# Designing an antibody Fv against an RCK C-terminal domain-containing protein

The target is an RCK C-terminal domain-containing protein from a Candidatus Bathyarchaeota archaeon.

Target sequence: MVLRDIEPHPVLNLAIKAAEETVAQACVTEGSPLVGKTLKEARVQDNTGMWVQVIKRGGKTLRPKGDSRIQNGDVLIASGYSKGVESFKKLASPEQTCQIEE

Starting Fv, numbered sequentially along its heavy (H:) and light (L:) chains: VH: EVQLVQSGAEVKKPGASVKVSCEASGYTFYRHYINWVRQATGQGPEWMGWMLLILDLTGYAQKFQGRVTLTGDTSISTAYMELSSLRSEDTAVYYCAREKREFFSGYDSAFDLWGRGTLVTVSS VL: DIVMTQSPSILSASVGDRVTITCRASQTIDDDLAWYQQKPAEAPKLLIYKVDELQSGVPSRFSGSGSGTEFTLTISSLQPDDFGIYYCQQSYSEEWNFGQGTKVEIK

Co-folded model of the target and the binder:
């Protein structure tokens, strides 16, 4: 699966970078420990410093809650601290089977 | 002063389109989702959709899918709602509303700031 | 679609009365419920979010309770400023429906 990388609106990038904040996306693959967990159970923010803000699933853009259950094939769009991006991506796709489309 | 200032009342004919603006001031506009809600006289509010300006993402209520378009202009802290193929049933006050939730903080989705509303009247 | 049903539709009360408004969801919405007050010719104003969290600046005589499918808004001692229409709203699903409203009017 190939996903486009996501970027904040260009005029806003400088303010986001100054705050050491970022937006990242990751696909959830079958081997991910996230599959079948709610966002509360997964503790993504506690473990990575990233908040899952949007889930893309089956062509829909979903606004998740803490009780939202993560599924294989989900694309998670998260915001948070830049230093959390790599751990966030590894949590969603530990076997690196997902590609991001430009 | 924290506020949402909406454009003025509109009178339209059936089949036309209307574009309502919502200008934010006094807070970090791009960090919040903006929602649109309409209310016909004597009825409860009706949610139309949300927009997250920082990522140019939108979600629409199924009832309005295909007729409503939400856009924004970060340079002037303004959100827009355009409703096409207007019918008499679209006569209502249209509100923009800010979600309490900030994009980077994970707050709840309730609407803690509202514009004063824009009356759109559709009549032949 | 989640249907939000409020009761009563109209509530006549006097200053000082304890007032309770009920909101029922057609399916569970967990704690994703907010309450709004709307006065004539004004936009709705947020009172309570997440069932029981009081919005900043809202008097403590307002309180909320409930879970799952049944929720209540209580005004412990009704004041003149509290007459108006009250709406609940769910944000659990992809369709963020409001209730039909409860009008609180002077007896």
């Amino acid at each position: 699966m190939v996903l486009r990388d996501i970027e904040p609106h260009p005029v806003l990038n400088l303010a986001i970078k100054a705050a050491e904040e970022t937006v990242a996306q990751a696909c959830v693959t079958e081997g991910s420990p996230l599959v079948g967990k709610t966002l509360k159970e997964a503790r993504v923010q506690d473990n990575t410093g990233m908040w899952v803000q949007v889930i893309k699933r089956g062509g829909k853009t979903l606004r998740p809650k803490g009780d939202s259950r993560i599924q294989n094939g989900d694309v998670l769009i998260a915001s948070g601290y830049s230093k959390g991006v790599e751990s966030f991506k590894k949590l969603a796709s530990p076997e690196q089977t997902c590609q991001i489309e430009e | 002063e924290v506020q949402l200032v909406q454009s003025g009342a509109e009178v339209k004919k059936p089949g036309a389109s209307v574009k309502v603006s919502c200008e934010a001031s006094g807070y970090t506009f791009y960090r919040h989702y903006i929602n649109w809600v309409r209310q016909a006289t004597g009825q409860g509010p009706e949610w139309m959709g949300w927009m997250l300006l920082i990522l140019d993402l939108t979600g629409y209520a199924q009832k309005f899918q295909g007729r409503v378009t939400l856009t924004g202009d970060t340079s002037i802290s303004t959100a827009y709602m355009e409703l096409s193929s207007l019918r008499s049933e679209d006569t209502a006050v249209y509100y923009c509303a800010r979600e309490k939730r900030e994009f980077f903080s994970g707050y709840d989705s309730a609407f803690d700031l509202w514009g004063r509303g824009t009356l759109v009247t559709v009549s032949s | 679609d989640i249907v939000m049903t409020q009761s009563p539709s109209i509530l006549s009360a006097s200053v000082g009365d304890r007032v309770t408004i009920t909101c029922r969801a057609s399916q569970t919405i967990d704690d994703d419920l907010a309450w709004y007050q709307q006065k004539p010719a004004e936009a709705p104003k947020l009172l309570i979010y997440k069932v029981d969290e009081l919005q900043s600046g809202v008097p403590s005589r307002f309180s909320g309770s409930g879970s799952g499918t049944e929720f209540t808004l209580t005004i412990s001692s009704l004041q003149p400023d509290d007459f108006g229409i009250y709406y609940c709203q769910q944000s659990y699903s992809e369709e963020w429906n409001f209730g039909q409203g409860t009008k609180v009017e002077i007896k």

All structures and binding effects here are computed predictions, and experiments might show something different.

## CDR-L3 and the heavy-chain loops

Q: What happens when L:Ser91 to Glu is made in CDR-L3?

A: Affinity is expected to stay about the same, so the starting Fv remains the working design. The serine's backbone hydrogen-bonds to target Lys65, whereas glutamate only grazes that lysine despite its opposite charge. New heavy-chain hydrogen bonds to target Trp51, Val52 and Gln53 may offset the loss.

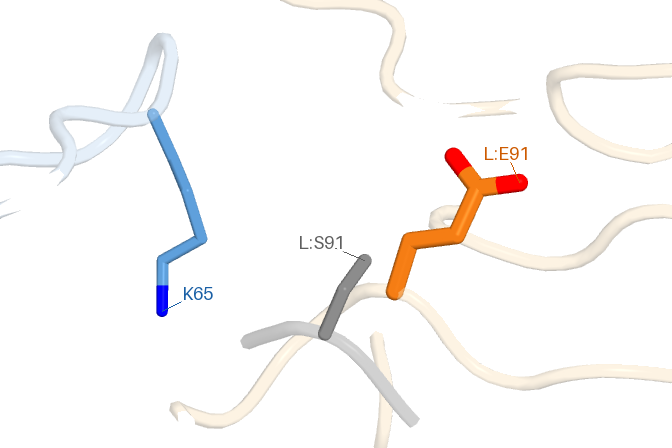
L:Ser91 to Glu beside target Lys65, with the old side chain gray, the new one orange and the target blue. These views use one predicted model apiece and draw its polar contacts as dashes; the description keeps to bonds found in a majority of the models.

Q: How does H:Ser105 to Phe, in CDR-H3, fare?

A: No real change in affinity is predicted. Serine lightly brushes target Trp51 and Gln53, and phenylalanine finds no lasting partner. An aromatic ring probably adds little without a surface to lie against.

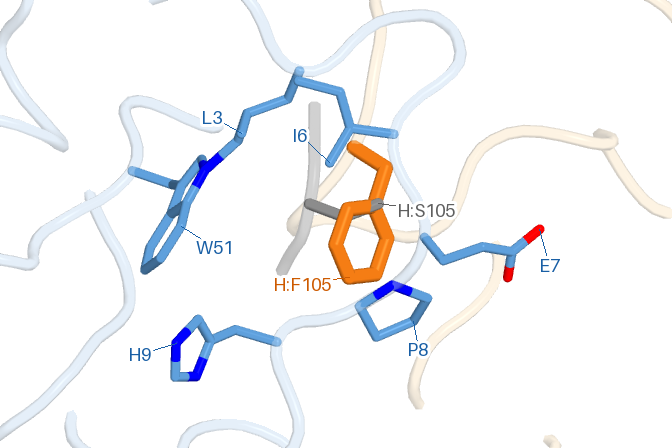
H:Ser105 to Phe, with target Leu3, Ile6, Glu7, Pro8 and His9.

Q: What does H:Leu57 to Gln do in CDR-H2?

A: It is expected to leave affinity much as it is. Leucine has only marginal contact with target Val54, Lys56 and Ile77, while glutamine rests against Val54 and hydrogen-bonds to Lys56. However, the Fv shifts and H:Tyr30 loses its packing with target Leu12, so gains and losses may cancel.

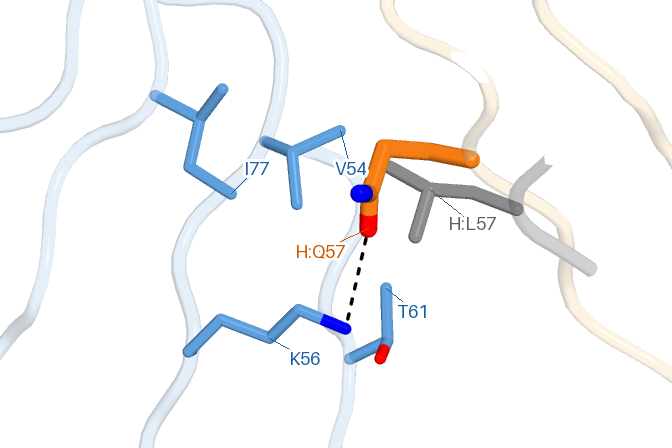
H:Leu57 to Gln, with target Val54, Lys56, Thr61 and Ile77.

Q: And H:Phe103 to Thr, in CDR-H3?

A: Predicted affinity holds roughly steady. Phenylalanine lies against target Val23, Gln53 and Ser79, and its backbone hydrogen-bonds to Gln53 and Ser79. Threonine gives all this up for a glancing contact with target Trp51. CDR-H2 may compensate, as H:Ile54 now meets target Val23 and H:Leu55 meets target Ile77.

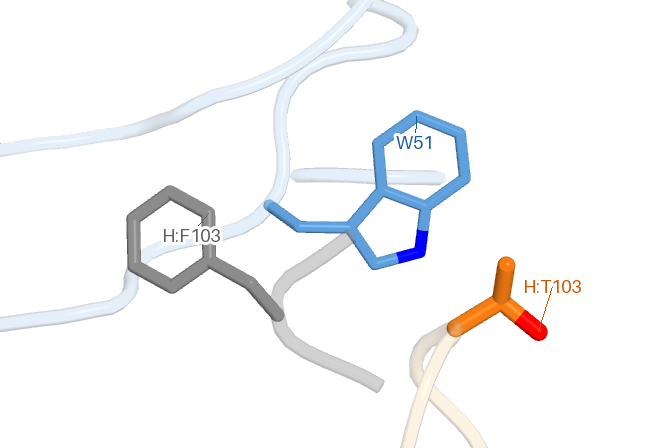
H:Phe103 to Thr near target Trp51, with the old binder overlaid on the new pose.

Q: Does H:Tyr33 to Val, in CDR-H1, make a difference?

A: Affinity is expected to be essentially unchanged. The tyrosine packs against target Arg63, which the shorter valine scarcely reaches. Elsewhere, target Lys65 trades its hydrogen bond with H:Ser109 for one with the backbone of L:Tyr92. The ring appears dispensable in this setting.

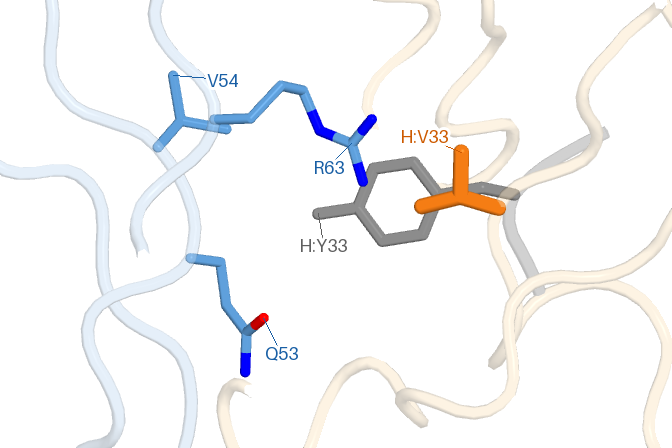
H:Tyr33 to Val, with target Gln53, Val54 and Arg63.

Q: What about H:Ser105 to Ala?

A: This replacement is predicted to be neutral for affinity. Alanine keeps serine's faint contact with target Trp51 and drops the one with Gln53. Since serine, alanine and phenylalanine fare alike, this side chain probably contributes little.

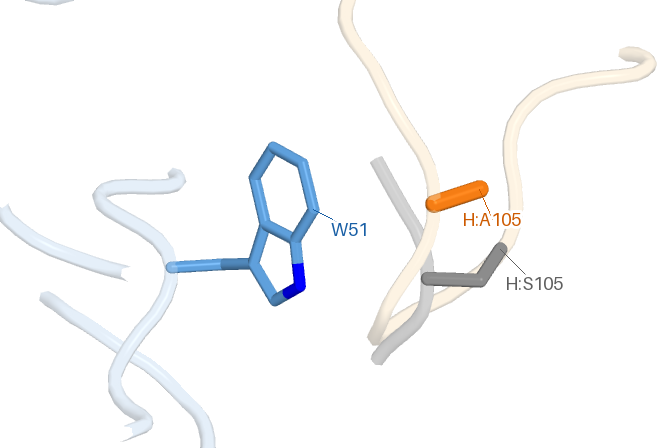
H:Ser105 to Ala beside target Trp51.

## CDR-L1, CDR-H1 and CDR-H3

Q: What follows from L:Asp32 to Glu in CDR-L1?

A: Expected affinity stays level. Aspartate is only just within reach of target Lys65, and glutamate, although longer, has no stable contact with the target. Neither acid forms a salt bridge, which may be why the choice matters little.

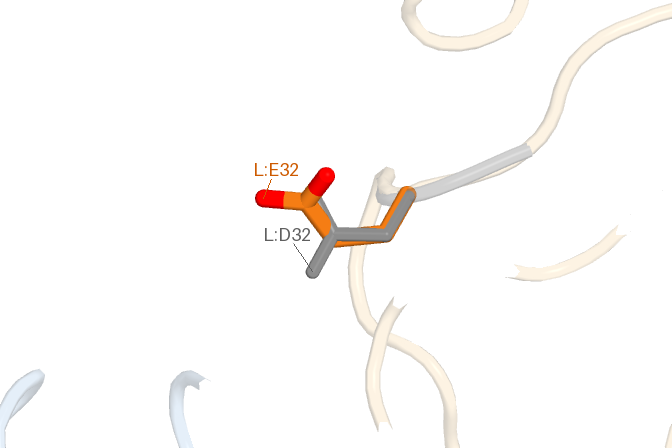
L:Asp32 to Glu, with the old binder overlaid on the new pose and no target residue near enough to draw.

Q: How does the design respond to H:Tyr30 to Trp in CDR-H1?

A: It is expected to bind about as well as before. Tyrosine leans on Leu12 in a target helix, and the larger tryptophan also covers Ala15 and Ile16 there. That nonpolar surface suits an indole ring, and the contacts do not explain why no benefit follows.

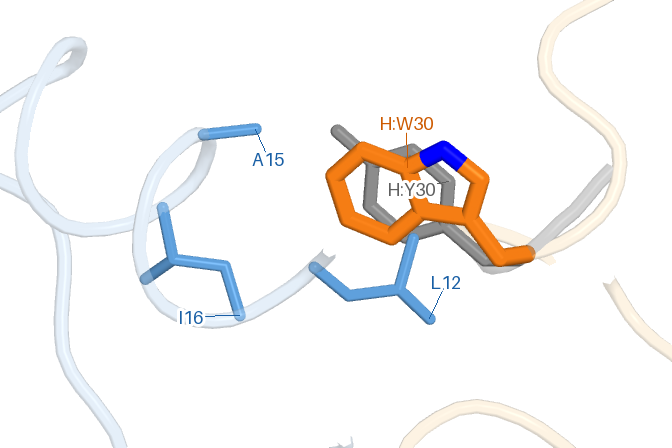
H:Tyr30 to Trp, with target Leu12, Ala15 and Ile16.

Q: What is the effect of H:Glu102 to Ser in CDR-H3?

A: Little or no effect on affinity is predicted. Glutamate hardly engages target Gln53, whereas serine hydrogen-bonds to it through its backbone. Neighbouring H:Phe103 loses its own bond and packing with Gln53, so the polar network seems mainly to be rearranged. The working design is still the starting Fv.

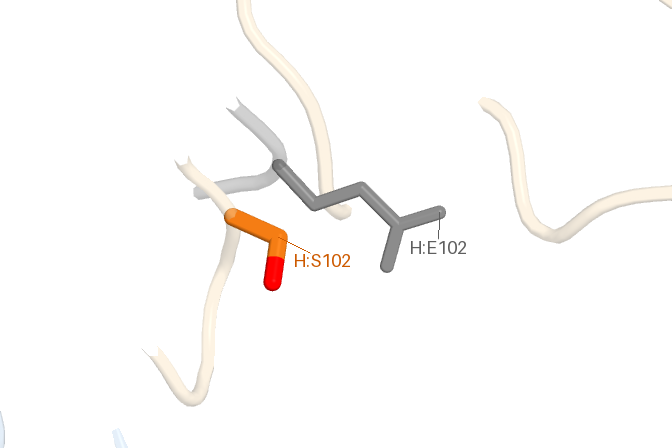
H:Glu102 to Ser, with no target residue close enough to show.

Q: What comes of H:Tyr107 to Pro, in the same loop?

A: It is expected to enhance affinity, and it enters the working design. Tyrosine has no consistent contact with the target, but proline sits against target Trp51, and the backbone of H:Ser105 gains a hydrogen bond to target Gln53. Proline rings pack well against aromatic side chains, and proline's restricted backbone may also steady the loop.

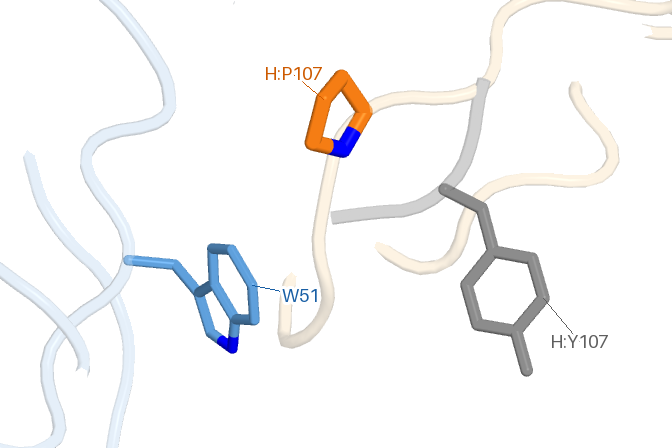
H:Tyr107 to Pro beside target Trp51.

Q: With H:Pro107 in place, how does H:Phe103 to Met fare?

A: The replacement is expected to reduce affinity and is not kept. Methionine preserves the backbone hydrogen bonds to target Gln53 and Ser79 but loses the ring's packing against them and Val23. H:Tyr30 also comes away from target Leu12 and Ile16. A flexible, unbranched side chain may fit this surface poorly even though it is hydrophobic.

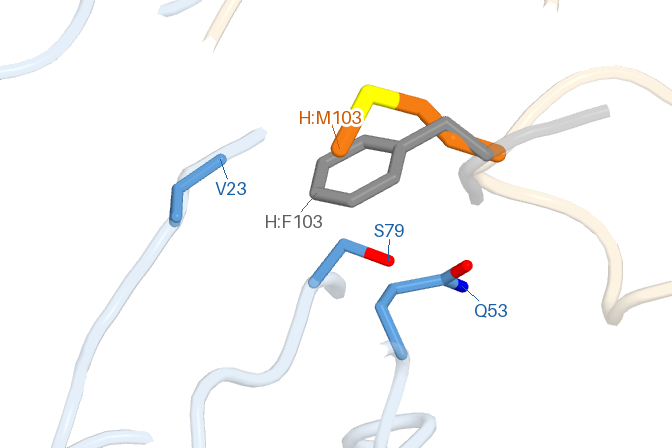
H:Phe103 to Met, with target Val23, Gln53 and Ser79.

Q: What does H:Arg31 to His do in CDR-H1?

A: Reduced affinity is expected, so arginine stays. Arginine forms a salt bridge with target Glu21. Histidine instead packs against and hydrogen-bonds to target Glu21 and Ser79, and its backbone bonds to Gln53. The Fv moves, and H:Tyr30 loses its hold on target Leu12 and Ile16. Histidine is mostly uncharged at neutral pH, and its new contacts apparently cannot repay the lost charge pair and helix packing.

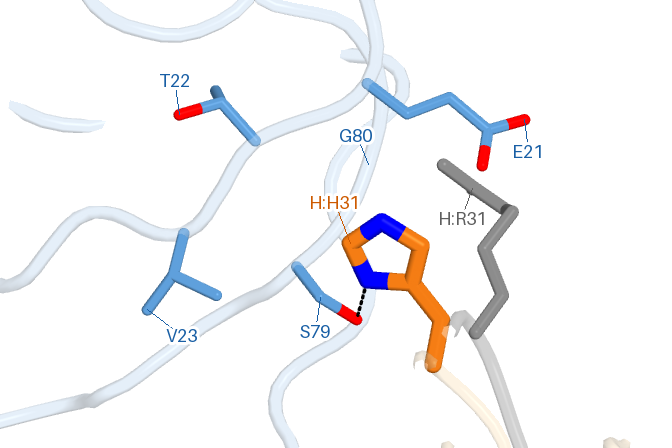
H:Arg31 to His, with target Glu21, Thr22, Val23, Ser79 and Gly80 and the old binder overlaid on the new pose.

Q: What about H:Phe103 to Asn?

A: This design is expected to have reduced affinity and is set aside. Asparagine loses phenylalanine's packing and backbone bonds around target Gln53 and Ser79, and merely skims target Gln45 and Asp46. The binder shifts, again parting H:Tyr30 from the helix. A small polar amide probably cannot hold the loop on this partly nonpolar patch.

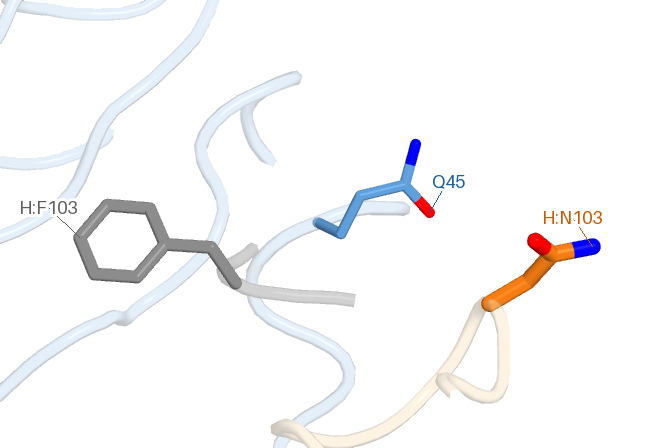
H:Phe103 to Asn near target Gln45, with the old binder overlaid on the new pose.

Q: How does L:Asp30 to Asn, in CDR-L1, affect the design?

A: Enhanced affinity is expected, and the replacement joins H:Pro107 in the working design. Aspartate puts a negative charge close to target Asp67. Asparagine, similar in size but neutral, hydrogen-bonds to Asp67 instead, plausibly turning repulsion into attraction. L:Glu94 also gains a hydrogen bond to the backbone of target Arg63.

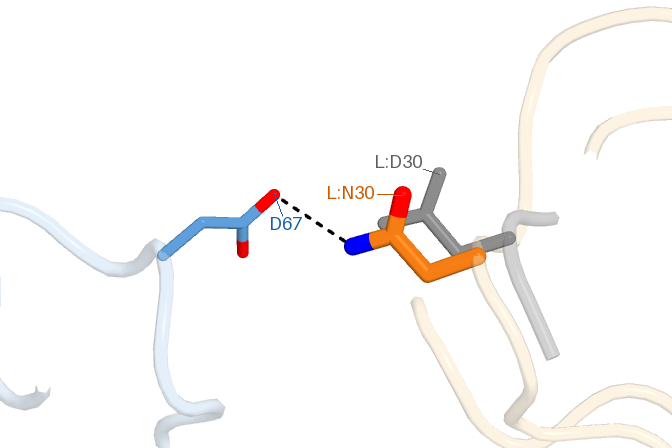
L:Asp30 to Asn beside target Asp67.

## The surface around target Val23

Q: What happens with H:Phe103 to Ile?

A: It is expected to enhance affinity and is carried forward. Isoleucine retains the backbone hydrogen bonds and the packing with target Gln53 and Ser79, though not the contact with Val23. Next door, H:Phe104 leaves target Ile16 and Val23 and gains Gly80. The contacts alone do not explain the gain. One inference is that a compact side chain branched near the backbone suits the loop, which also fits the tolerance of threonine in the starting Fv.

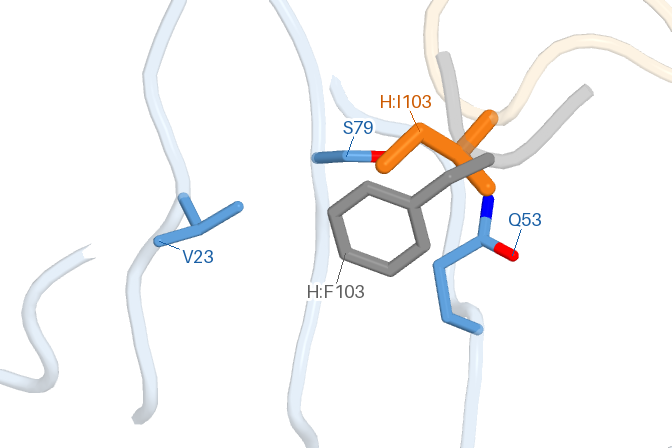
H:Phe103 to Ile, with target Val23, Gln53 and Ser79.

Q: And H:Leu55 to Ile, in CDR-H2?

A: This replacement is expected to enhance affinity, so the working design takes it on. Leucine nestles against target Ile6 and Val23, and isoleucine reaches Ile77 as well. H:Ile54 gains packing with target Val23, H:Leu57 meets target Thr61 and H:Tyr30 hydrogen-bonds to target Glu21, while framework H:Thr74 leaves target His9. Leucine and isoleucine are the same size, so shape is the likely cause.

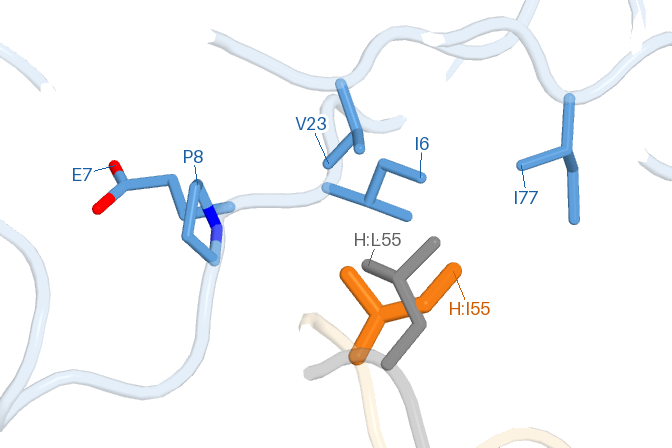
H:Leu55 to Ile, with target Ile6, Glu7, Pro8, Val23 and Ile77.

Q: What does H:Ile103 to Trp do?

A: It is expected to reduce affinity greatly, and isoleucine is retained. The packing and backbone bonds with target Gln53 and Ser79 vanish, leaving a slight touch on Trp51. H:Ile54 also loses its backbone-to-backbone hydrogen bond with target His9, and H:Phe104 its packing with target Glu21. The indole is probably too bulky here, disturbing CDR-H2 as well as its own loop.

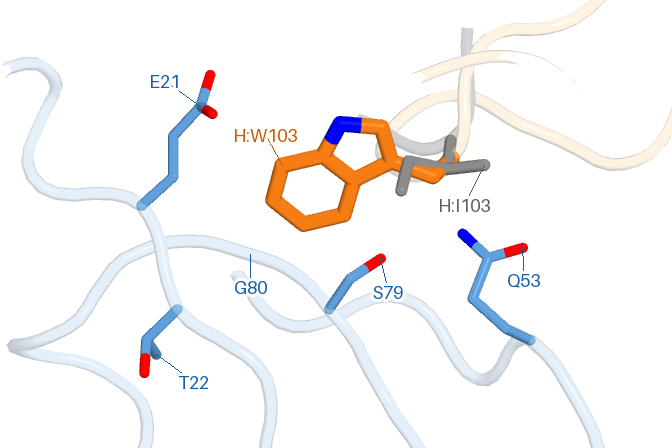
H:Ile103 to Trp, with target Glu21, Thr22, Gln53, Ser79 and Gly80.

## The whole interface

The best design combines H:Tyr107 to Pro, L:Asp30 to Asn, H:Phe103 to Ile and H:Leu55 to Ile. Together they are expected to enhance affinity greatly over the starting Fv, and the interface is predicted with confidence.

Final sequence: VH: EVQLVQSGAEVKKPGASVKVSCEASGYTFYRHYINWVRQATGQGPEWMGWMLLIIDLTGYAQKFQGRVTLTGDTSISTAYMELSSLRSEDTAVYYCAREKREIFSGPDSAFDLWGRGTLVTVSS VL: DIVMTQSPSILSASVGDRVTITCRASQTINDDLAWYQQKPAEAPKLLIYKVDELQSGVPSRFSGSGSGTEFTLTISSLQPDDFGIYYCQQSYSEEWNFGQGTKVEIK

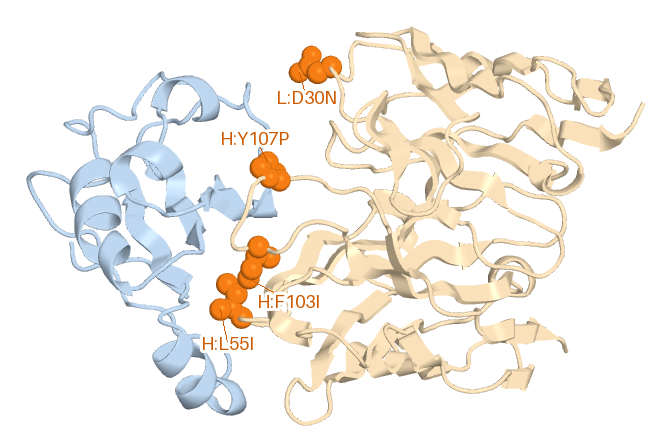
The final complex, with the target pale blue, the binder pale orange and the side chains that differ from the start as orange spheres.

The predictions favor compact, branched hydrophobic side chains against the target's strands: H:Ile55 on the patch formed by target Val23, Ile77 and nearby Ile6, and H:Ile103 on target Gln53 and Ser79. They also favor H:Pro107 against target Trp51. Near the target's acidic residues, they prefer positive H:Arg31 opposite Glu21 and the neutral amide of L:Asn30 opposite Asp67.

The modelled interface also rests on the backbone bond from H:Ile54 to target His9, and on target Arg63, which pairs with H:Glu99 and lies against H:Trp50 and L:Trp96. These binder residues are never replaced, so their importance is inferred from structure alone.

The predictions disfavor methionine, asparagine and especially tryptophan in place of H:Ile103, histidine in place of H:Arg31, and an acid facing target Asp67. Larger aromatics in place of H:Tyr30 or H:Ser105 bring no expected gain. For this target, predicted affinity appears to depend more on matching shape and charge than on adding bulk or contacts.